Client: How does the starting design, a 92-residue minibinder, sit on the bacterial flagellar protein FlgN?

Target: MKSVRGEFVRKLGCLRLELQHLEESLRTNNLSGIEDQSRSIQDLLLDLVKQQRKLTRAEQLSLRPRFASLREDALHSLEVARRILDDSLEAMLVLVKSVQETSGYGRDAQGTSIMVDRKA

Starting design: MEEFKKELEEKIDELMELAEEAFEEIDKIELDDPPGRERVERIFYLLFELLFGLIALIMSNKEGSKKAYEEAMKEIKELMKELKEMIKKLKK

This is the structural model for those sequences.
């Protein structure tokens, strides 16, 4: 009983830590980190959902403050991801405009790889 | 295109607003009964699905893959539809 609740709290701490690592990886453009932390977070969520169902009703009530804290962390992570996405969209728009300028003003076949979605 | 960027930004803003609205409704849920637990579990599931959808958009943009971008956007739209349905249920 103490070990079940204790293990659940420990895994919540792990999830919080991985969200912090993901935020750092997103900010520093660490692509391998983003992939690793995203996978770890998915695994932790699945495990936490399974373990949450093993908690008694009283144990779930005692954990209410920690659920509120996790909600705040999740909303923060969403905001960080949105902000990084907004920055990424600016870069994509510059790329699209560069392709349009090259195709509309190319001297000769120098602009052979202009089509973005067909570039493979 | 600025139209493309504006449309996407508006969609993402709508998604963030829906997520916040869903959490406002969760504050009204009683955790000490099984239906309350199930609603909280579903909201957290959807929140993290939204996060992973946004990450997929970020990754598709960094890869420069239009196909990956379109797939991520489709997932986002499906998540938004599910979130709107959940908010409707929560207000009942």
């Amino acid at each position: 009983m103490k070990s079940v609740r204790g293990e659940f709290v420990r895994k919540l701490g792990c999830l919080r830590l991985e969200l912090q690592h993901l935020e750092e990886s997103l900010r520093t453009n660490n692509l391998s980190g983003i992939e690793d932390q995203s996978r770890s977070i998915q695994d932790l969520l699945l495990d936490l959902v399974k373990q949450q169902r093993k908690l008694t009703r009283a144990e779930q009530l005692s954990l209410r403050p920690r659920f509120a804290s996790l909600r705040e962390d999740a909303l923060h992570s969403l905001e960080v991801a949105r902000r990084i996405l907004d920055d990424s969209l600016e870069a994509m728009l510059v790329l699209v405009k560069s392709v349009q300028e090259t195709s509309g003003y190319g001297r000769d076949a120098q602009g052979t790889s202009i089509m973005v979605d067909r570039k493979a | 295109m600025e139209e493309f960027k504006k449309e996407l930004e508006e969609k993402i803003d709508e998604l963030m607003e829906l997520a916040e609205e869903a959490f406002e409704e969760i504050d009204k849920i009683e955790l000490d009964d099984p239906p309350g637990r199930e609603r909280v579990e579903r909201i957290f599931y959807l929140l993290f699905e939204l996060l992973f959808g946004l990450i997929a958009l970020i990754m598709s943009n960094k890869e420069g893959s239009k196909k990956a971008y379109e797939e991520a956007m489709k997932e986002i739209k499906e998540l938004m539809k599910e979130l709107k349905e959940m908010i409707k249920k929560l207000k009942k």

Consultant: The structures and outcomes here are all model predictions, and real binding may differ. The binder's second helix lays Phe44, Phe48, Leu51, Phe52, Leu54, Ile55 and Ile58 against a largely hydrophobic face of the target's helices. Its first helix runs alongside, where Asp13 and Asp27 form salt bridges with target Arg82 and Arg71, respectively.

Client: What does E2I do in the first round?

Consultant: It scores below the starting design, which remains the baseline. Binder Glu2, in the first helix, has no steady target contact, yet with isoleucine the model cannot place the binder confidently. The contacts don't explain this.

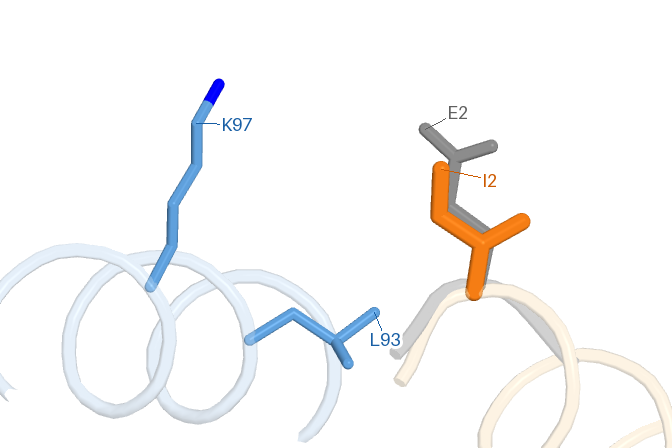
E2I near target Leu93 and Lys97, with the old side chain gray, the new one orange and target residues blue. In every panel, a dashed line is a polar contact in that particular model; the discussion ignores those that don't recur across predictions.

Client: And F44L?

Consultant: This scores below the baseline too. Binder Phe44 rests against target Leu70 and Arg71, and leucine leaves the pose uncertain. It is still hydrophobic, but probably cannot cover that surface as the flat ring does.

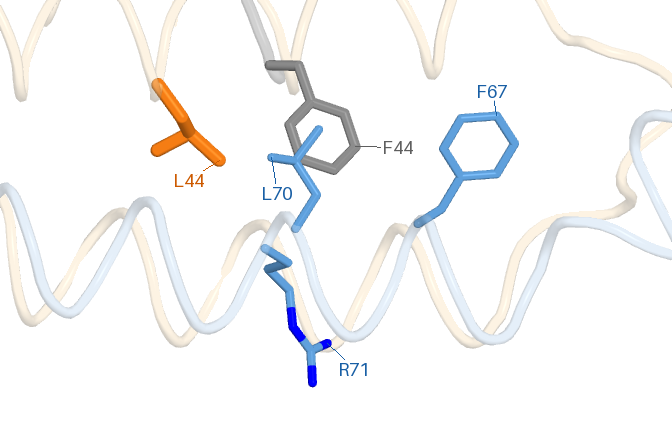
F44L laid onto the earlier pose, beside target Phe67, Leu70 and Arg71.

Client: How does V40P fare?

Consultant: It scores above the baseline and is carried forward. Neither valine nor proline at this binder loop position holds a target contact, so the effect is probably indirect, perhaps a stiffer approach to the second helix. Binder Leu54 gains contact with target Arg82. Binder Arg37 loses both an unfavorable approach to target Arg57 and a hydrogen bond to target Gln60, while binder Glu41 gives up its salt bridge with target Arg53.

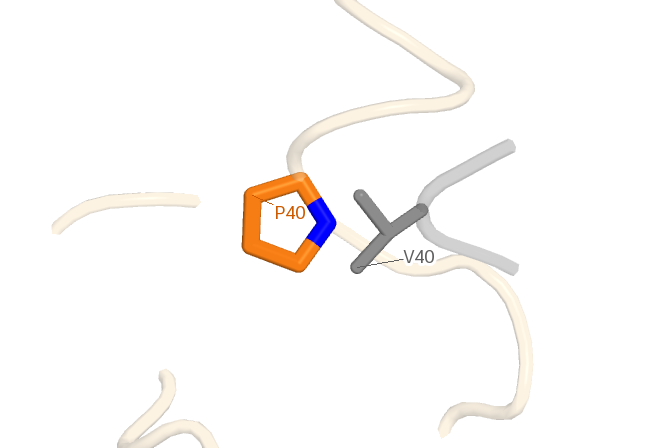
V40P, with no target residue close enough to be drawn.

Client: What about I55S?

Consultant: That scores far below the new baseline. Binder Ile55 sits against target Leu22, and with serine no reliable pose emerges. A small polar side chain likely leaves a gap in the hydrophobic packing.

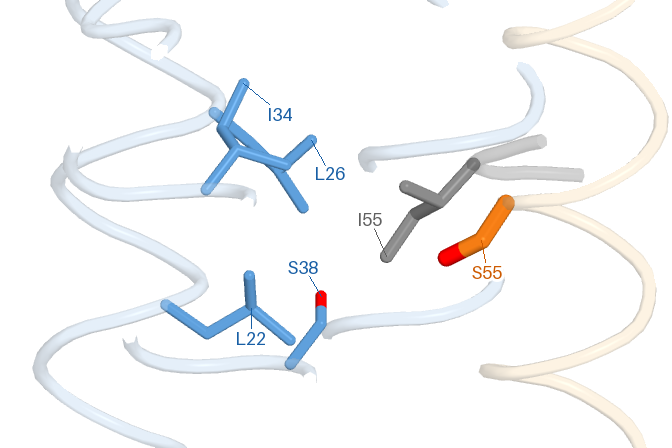
I55S laid onto the earlier pose, near target Leu22, Leu26, Ile34 and Ser38.

Client: What happens with F4H/F48V?

Consultant: The pair scores far below the baseline. Binder Phe4 touches target Val96, while binder Phe48 nestles among target Leu15, Leu19, Ile41, Leu45 and Ala74. The variant has no dependable placement. Valine may be too small for that pocket, but the histidine could share the blame.

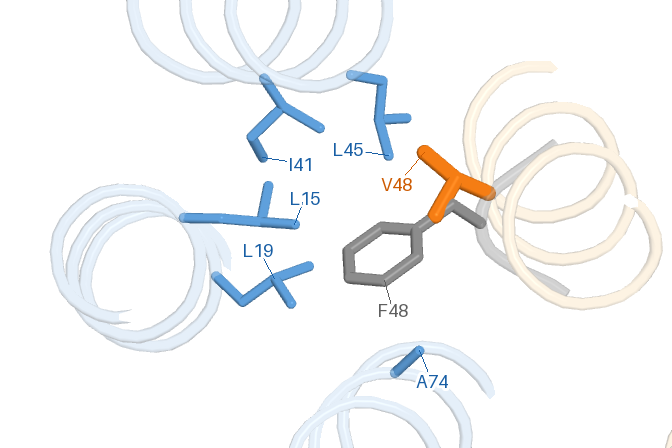
F48V among target Leu15, Leu19, Ile41, Leu45 and Ala74.

Client: And L51A?

Consultant: Again the variant scores far below the baseline. Binder Leu51 lies against target Ser77 and Leu78 in the middle of the interface. Alanine presumably cannot reach across, and the model no longer settles on a pose.

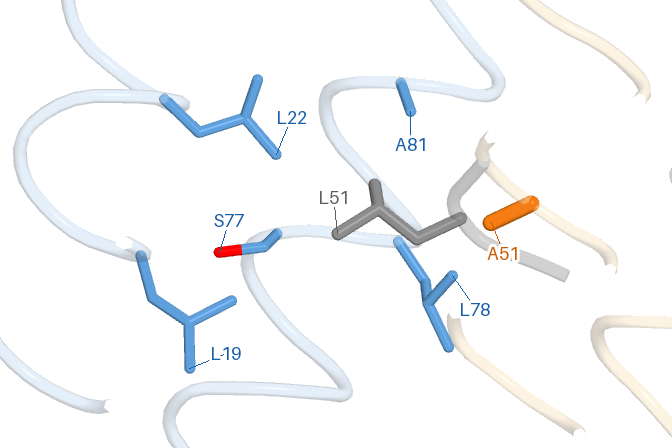
L51A near target Leu19, Leu22, Ser77, Leu78 and Ala81.

Client: How does E2V compare?

Consultant: It scores far below the baseline, with the binder's placement in doubt. Binder Glu2 still has no steady contact to lose. Isoleucine and valine both remove a charge and branch close to the backbone, which might unsettle the start of the helix, but that is conjecture.

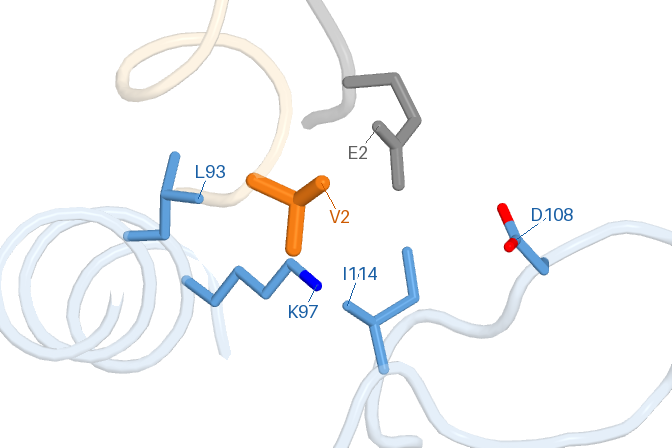
E2V laid onto the earlier pose, near target Leu93, Lys97, Asp108 and Ile114.

Client: What does L54R do?

Consultant: With arginine there, the design scores far below the baseline. Binder Leu54 fits against target Leu78, Ala81 and Arg82, whereas the variant finds no convincing pose. A positive charge is probably unwelcome in a hydrophobic spot beside a target arginine.

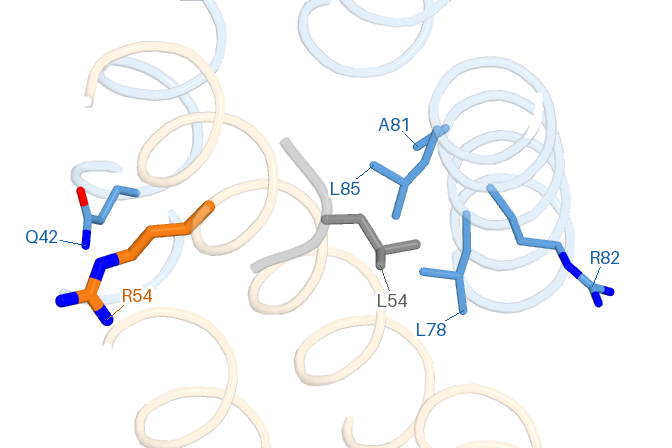
L54R laid onto the earlier pose, near target Leu78, Ala81, Arg82 and Leu85.

Client: What comes of E41N/E63R?

Consultant: This pair scores above the baseline and replaces it. In the binder's loop, Glu41 simply leans on target Gln52, while Asn41 hydrogen-bonds to it and also touches target Phe67. On the second helix, binder Glu63 has no steady partner, but Arg63 forms a salt bridge with target Glu35. The pose shifts, bringing binder Ile43 onto target Arg71 and taking binder Phe23 off target Leu75. Both substitutions add plausible polar pairings, so neither gets sole credit.

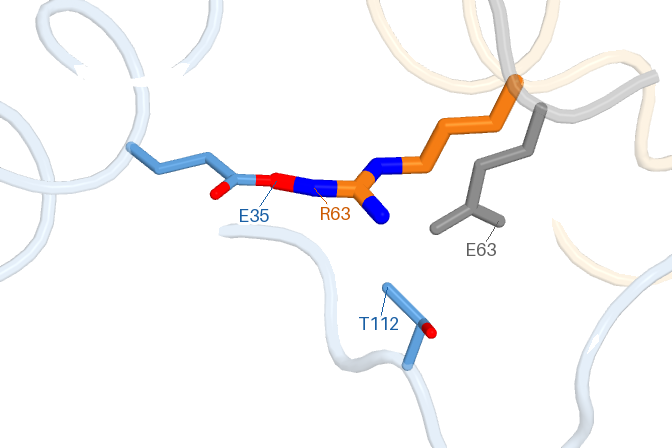
E63R near target Glu35 and Thr112.

Client: And E2I/P35D/I55S?

Consultant: Together they score far below the baseline, without a trustworthy pose. Binder Glu2 has no steady contact, loop residue Pro35 only grazes target Arg57, and binder Ile55 meets target Leu22. E2I and I55S have each hurt alone, so this says little about P35D.

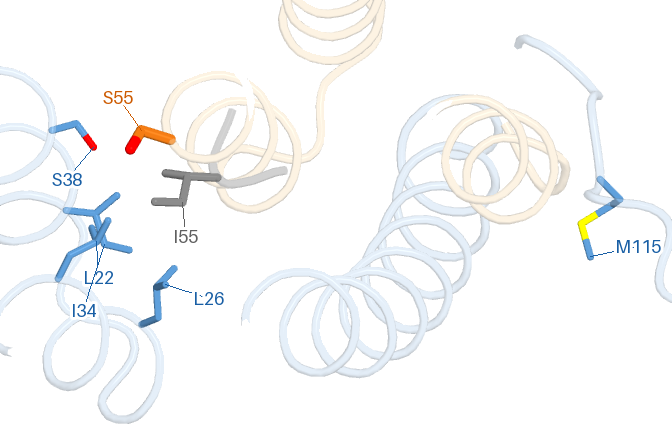
I55S near target Leu22, Leu26, Ile34, Ser38 and Met115.

Client: How about K5L/F23R/P35D?

Consultant: This set scores above the baseline, and all three are kept. On the binder's first helix, Lys5 touches target Leu89, whereas Leu5 meets target Leu93, a natural hydrophobic match. Binder Arg23 rests on target Leu75, which Phe23 only brushes. Binder Asp35 makes slight contact with target Arg57 and Leu61.

The pose shifts again. Binder Met16 gains target Glu79 and Arg82, and binder Ile26 gains target Arg71, while binder Asn41, Ile43 and Phe44 each lose a contact. The first helix may be better seated, though no single substitution is isolated.

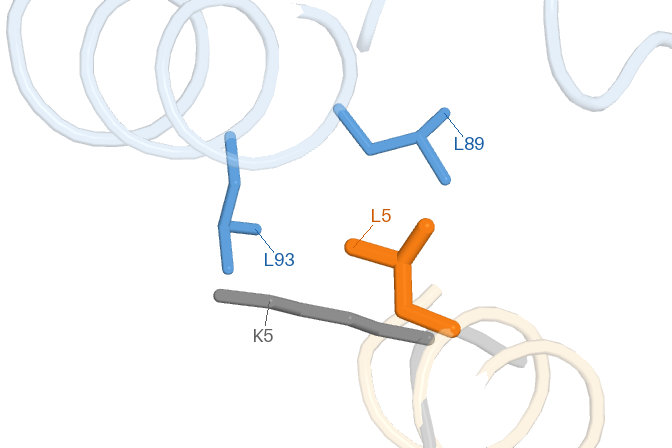
K5L near target Leu89 and Leu93, with the old binder laid onto the new pose.

Client: What is the result of E30V/M59I/N61I?

Consultant: It scores below the baseline. Binder Glu30, at the end of the first helix, makes a salt bridge with target Arg71 and a backbone hydrogen bond to target Arg64. Valine keeps only its packing against Arg64. Binder Ile59 retains Met59's contacts with target Ile34 and Glu35 but misses target Leu31. Binder Ile61, like Asn61, only skims the target. The lost polar bonds are a plausible cause, but the three effects can't be separated.

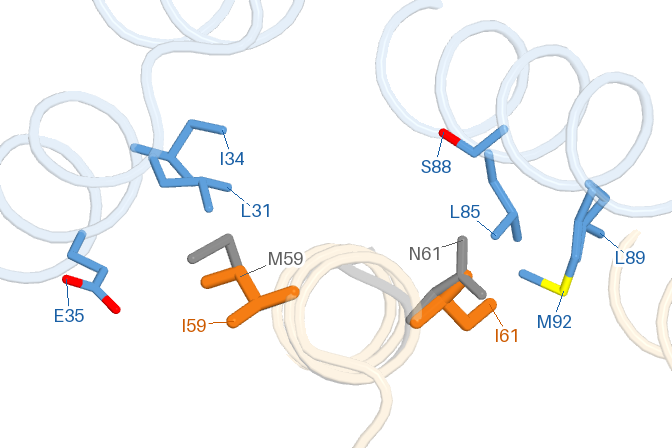
M59I and N61I near target Leu31, Ile34, Glu35, Leu85, Ser88, Leu89 and Met92.

Client: And E30T by itself?

Consultant: That scores far below the baseline. Binder Thr30 hardly reaches target Arg64 and loses the bridge to target Arg71. Binder Asp13 and Asp27 lose their salt bridges too, and Asp13 ends up near the like charge of target Asp86. Glutamate's length and charge seem to hold a wider network in place.

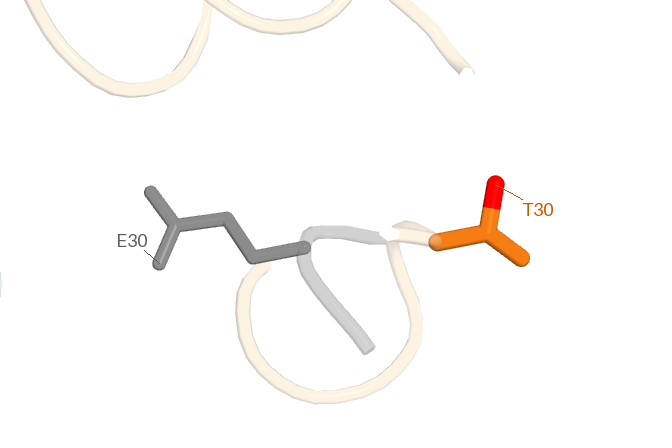
E30T, with the old binder laid onto the new pose and no target residue close enough to be drawn.

Client: How does M16V/E30V do?

Consultant: It also scores far below the baseline. Binder Met16 spans target Leu78, Glu79 and Arg82, but the shorter valine reaches only Arg82. Binder Val30 loses glutamate's bonds and just brushes target Arg64 and Arg71. This fits a need for glutamate at that position, although either substitution may contribute.

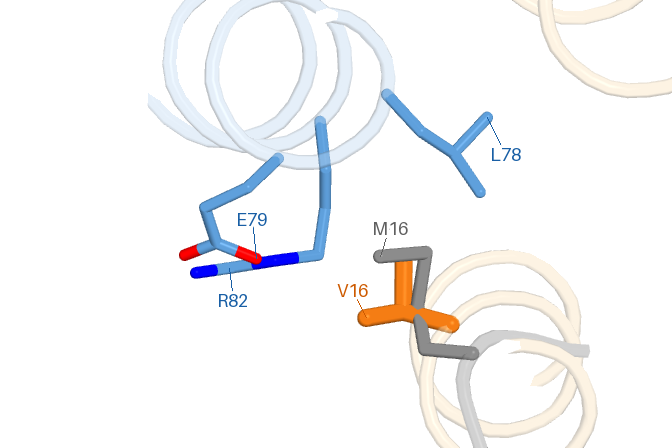
M16V beside target Leu78, Glu79 and Arg82.

Client: What about F4L/L51F/K66F?

Consultant: The combination scores below the baseline. Binder position 4 now has no steady contact with either side chain, and on the third helix Phe66 touches target Met115 less than Lys66 does. Binder Phe51 keeps target Ser77 and Leu78 and adds target Leu22 and Ala81. However, binder Phe48 loses target Leu15 and Ile41, and binder Tyr45 loses target Val49. The larger ring may crowd its neighbors, though it isn't tested alone.

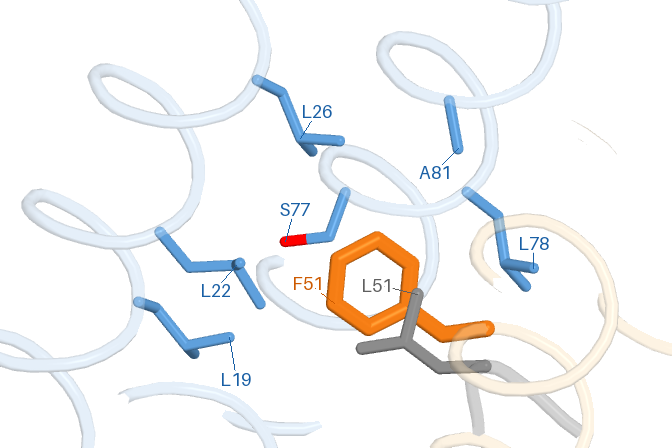
L51F among target Leu19, Leu22, Leu26, Ser77, Leu78 and Ala81.

Client: And N61L?

Consultant: It scores above the baseline and is carried forward. Binder Asn61, late in the second helix, only grazes target Ser88, Met92 and Val116. Leucine settles against target Leu89 and Met92, probably suiting that hydrophobic patch better, even though binder Arg37 moves near the like charge of target Arg57. Isoleucine made only light contact here, so shape may matter, but it came with other substitutions.

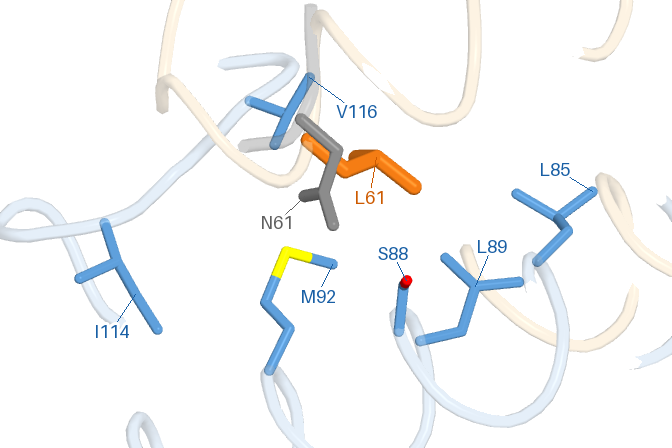
N61L near target Leu85, Ser88, Leu89, Met92, Ile114 and Val116.

Client: Which design is best overall?

Consultant: The one carrying K5L/F23R/P35D/V40P/E41N/N61L/E63R. It scores far above the start, and its interface is predicted with confidence.

Final design: MEEFLKELEEKIDELMELAEEAREEIDKIELDDPDGRERPNRIFYLLFELLFGLIALIMSLKRGSKKAYEEAMKEIKELMKELKEMIKKLKK

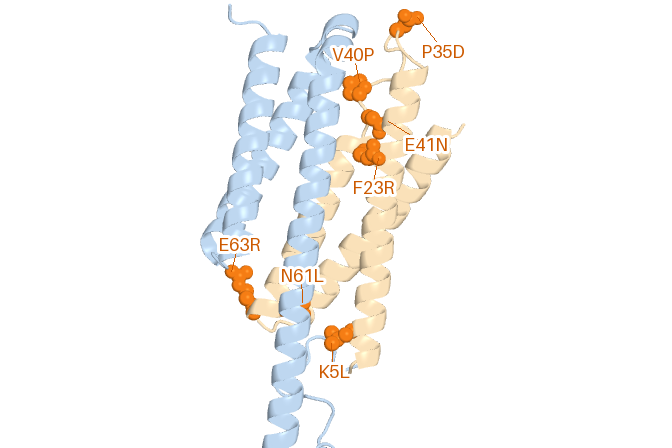
The whole final complex, with the target pale blue, the binder pale orange and side chains that differ from the start as orange spheres.

Client: So what does this target want from a binder?

Consultant: The predictions favor a hydrophobic stripe along the binder's second helix. The clearest evidence is for an aromatic ring at Phe44, against target Leu70 and Arg71, and sizeable aliphatic side chains at Leu51, Leu54 and Ile55, facing target Leu78, Ala81 and Leu22. Binder Phe48 fills a pocket around target Leu19 and Ile41, and binder Leu61 extends the stripe to target Leu89 and Met92.

Around that stripe, they favor complementary charges. Binder Glu30 serves target Arg64 and Arg71, supported by binder Asp27 and Asp33, and binder Asp13 pairs with target Arg82. Binder Arg63 opposite target Glu35 and binder Leu5 beside target Leu93 look useful, though both arrive with other changes. Binder Pro40 appears to help without a steady contact.

They disfavor shrinking the core side chains, putting a positive charge at binder position 54 and swapping binder Glu30 for a short neutral residue. Isoleucine or valine in place of binder Glu2 also fares poorly, and in the final model that glutamate forms a salt bridge with target Lys97.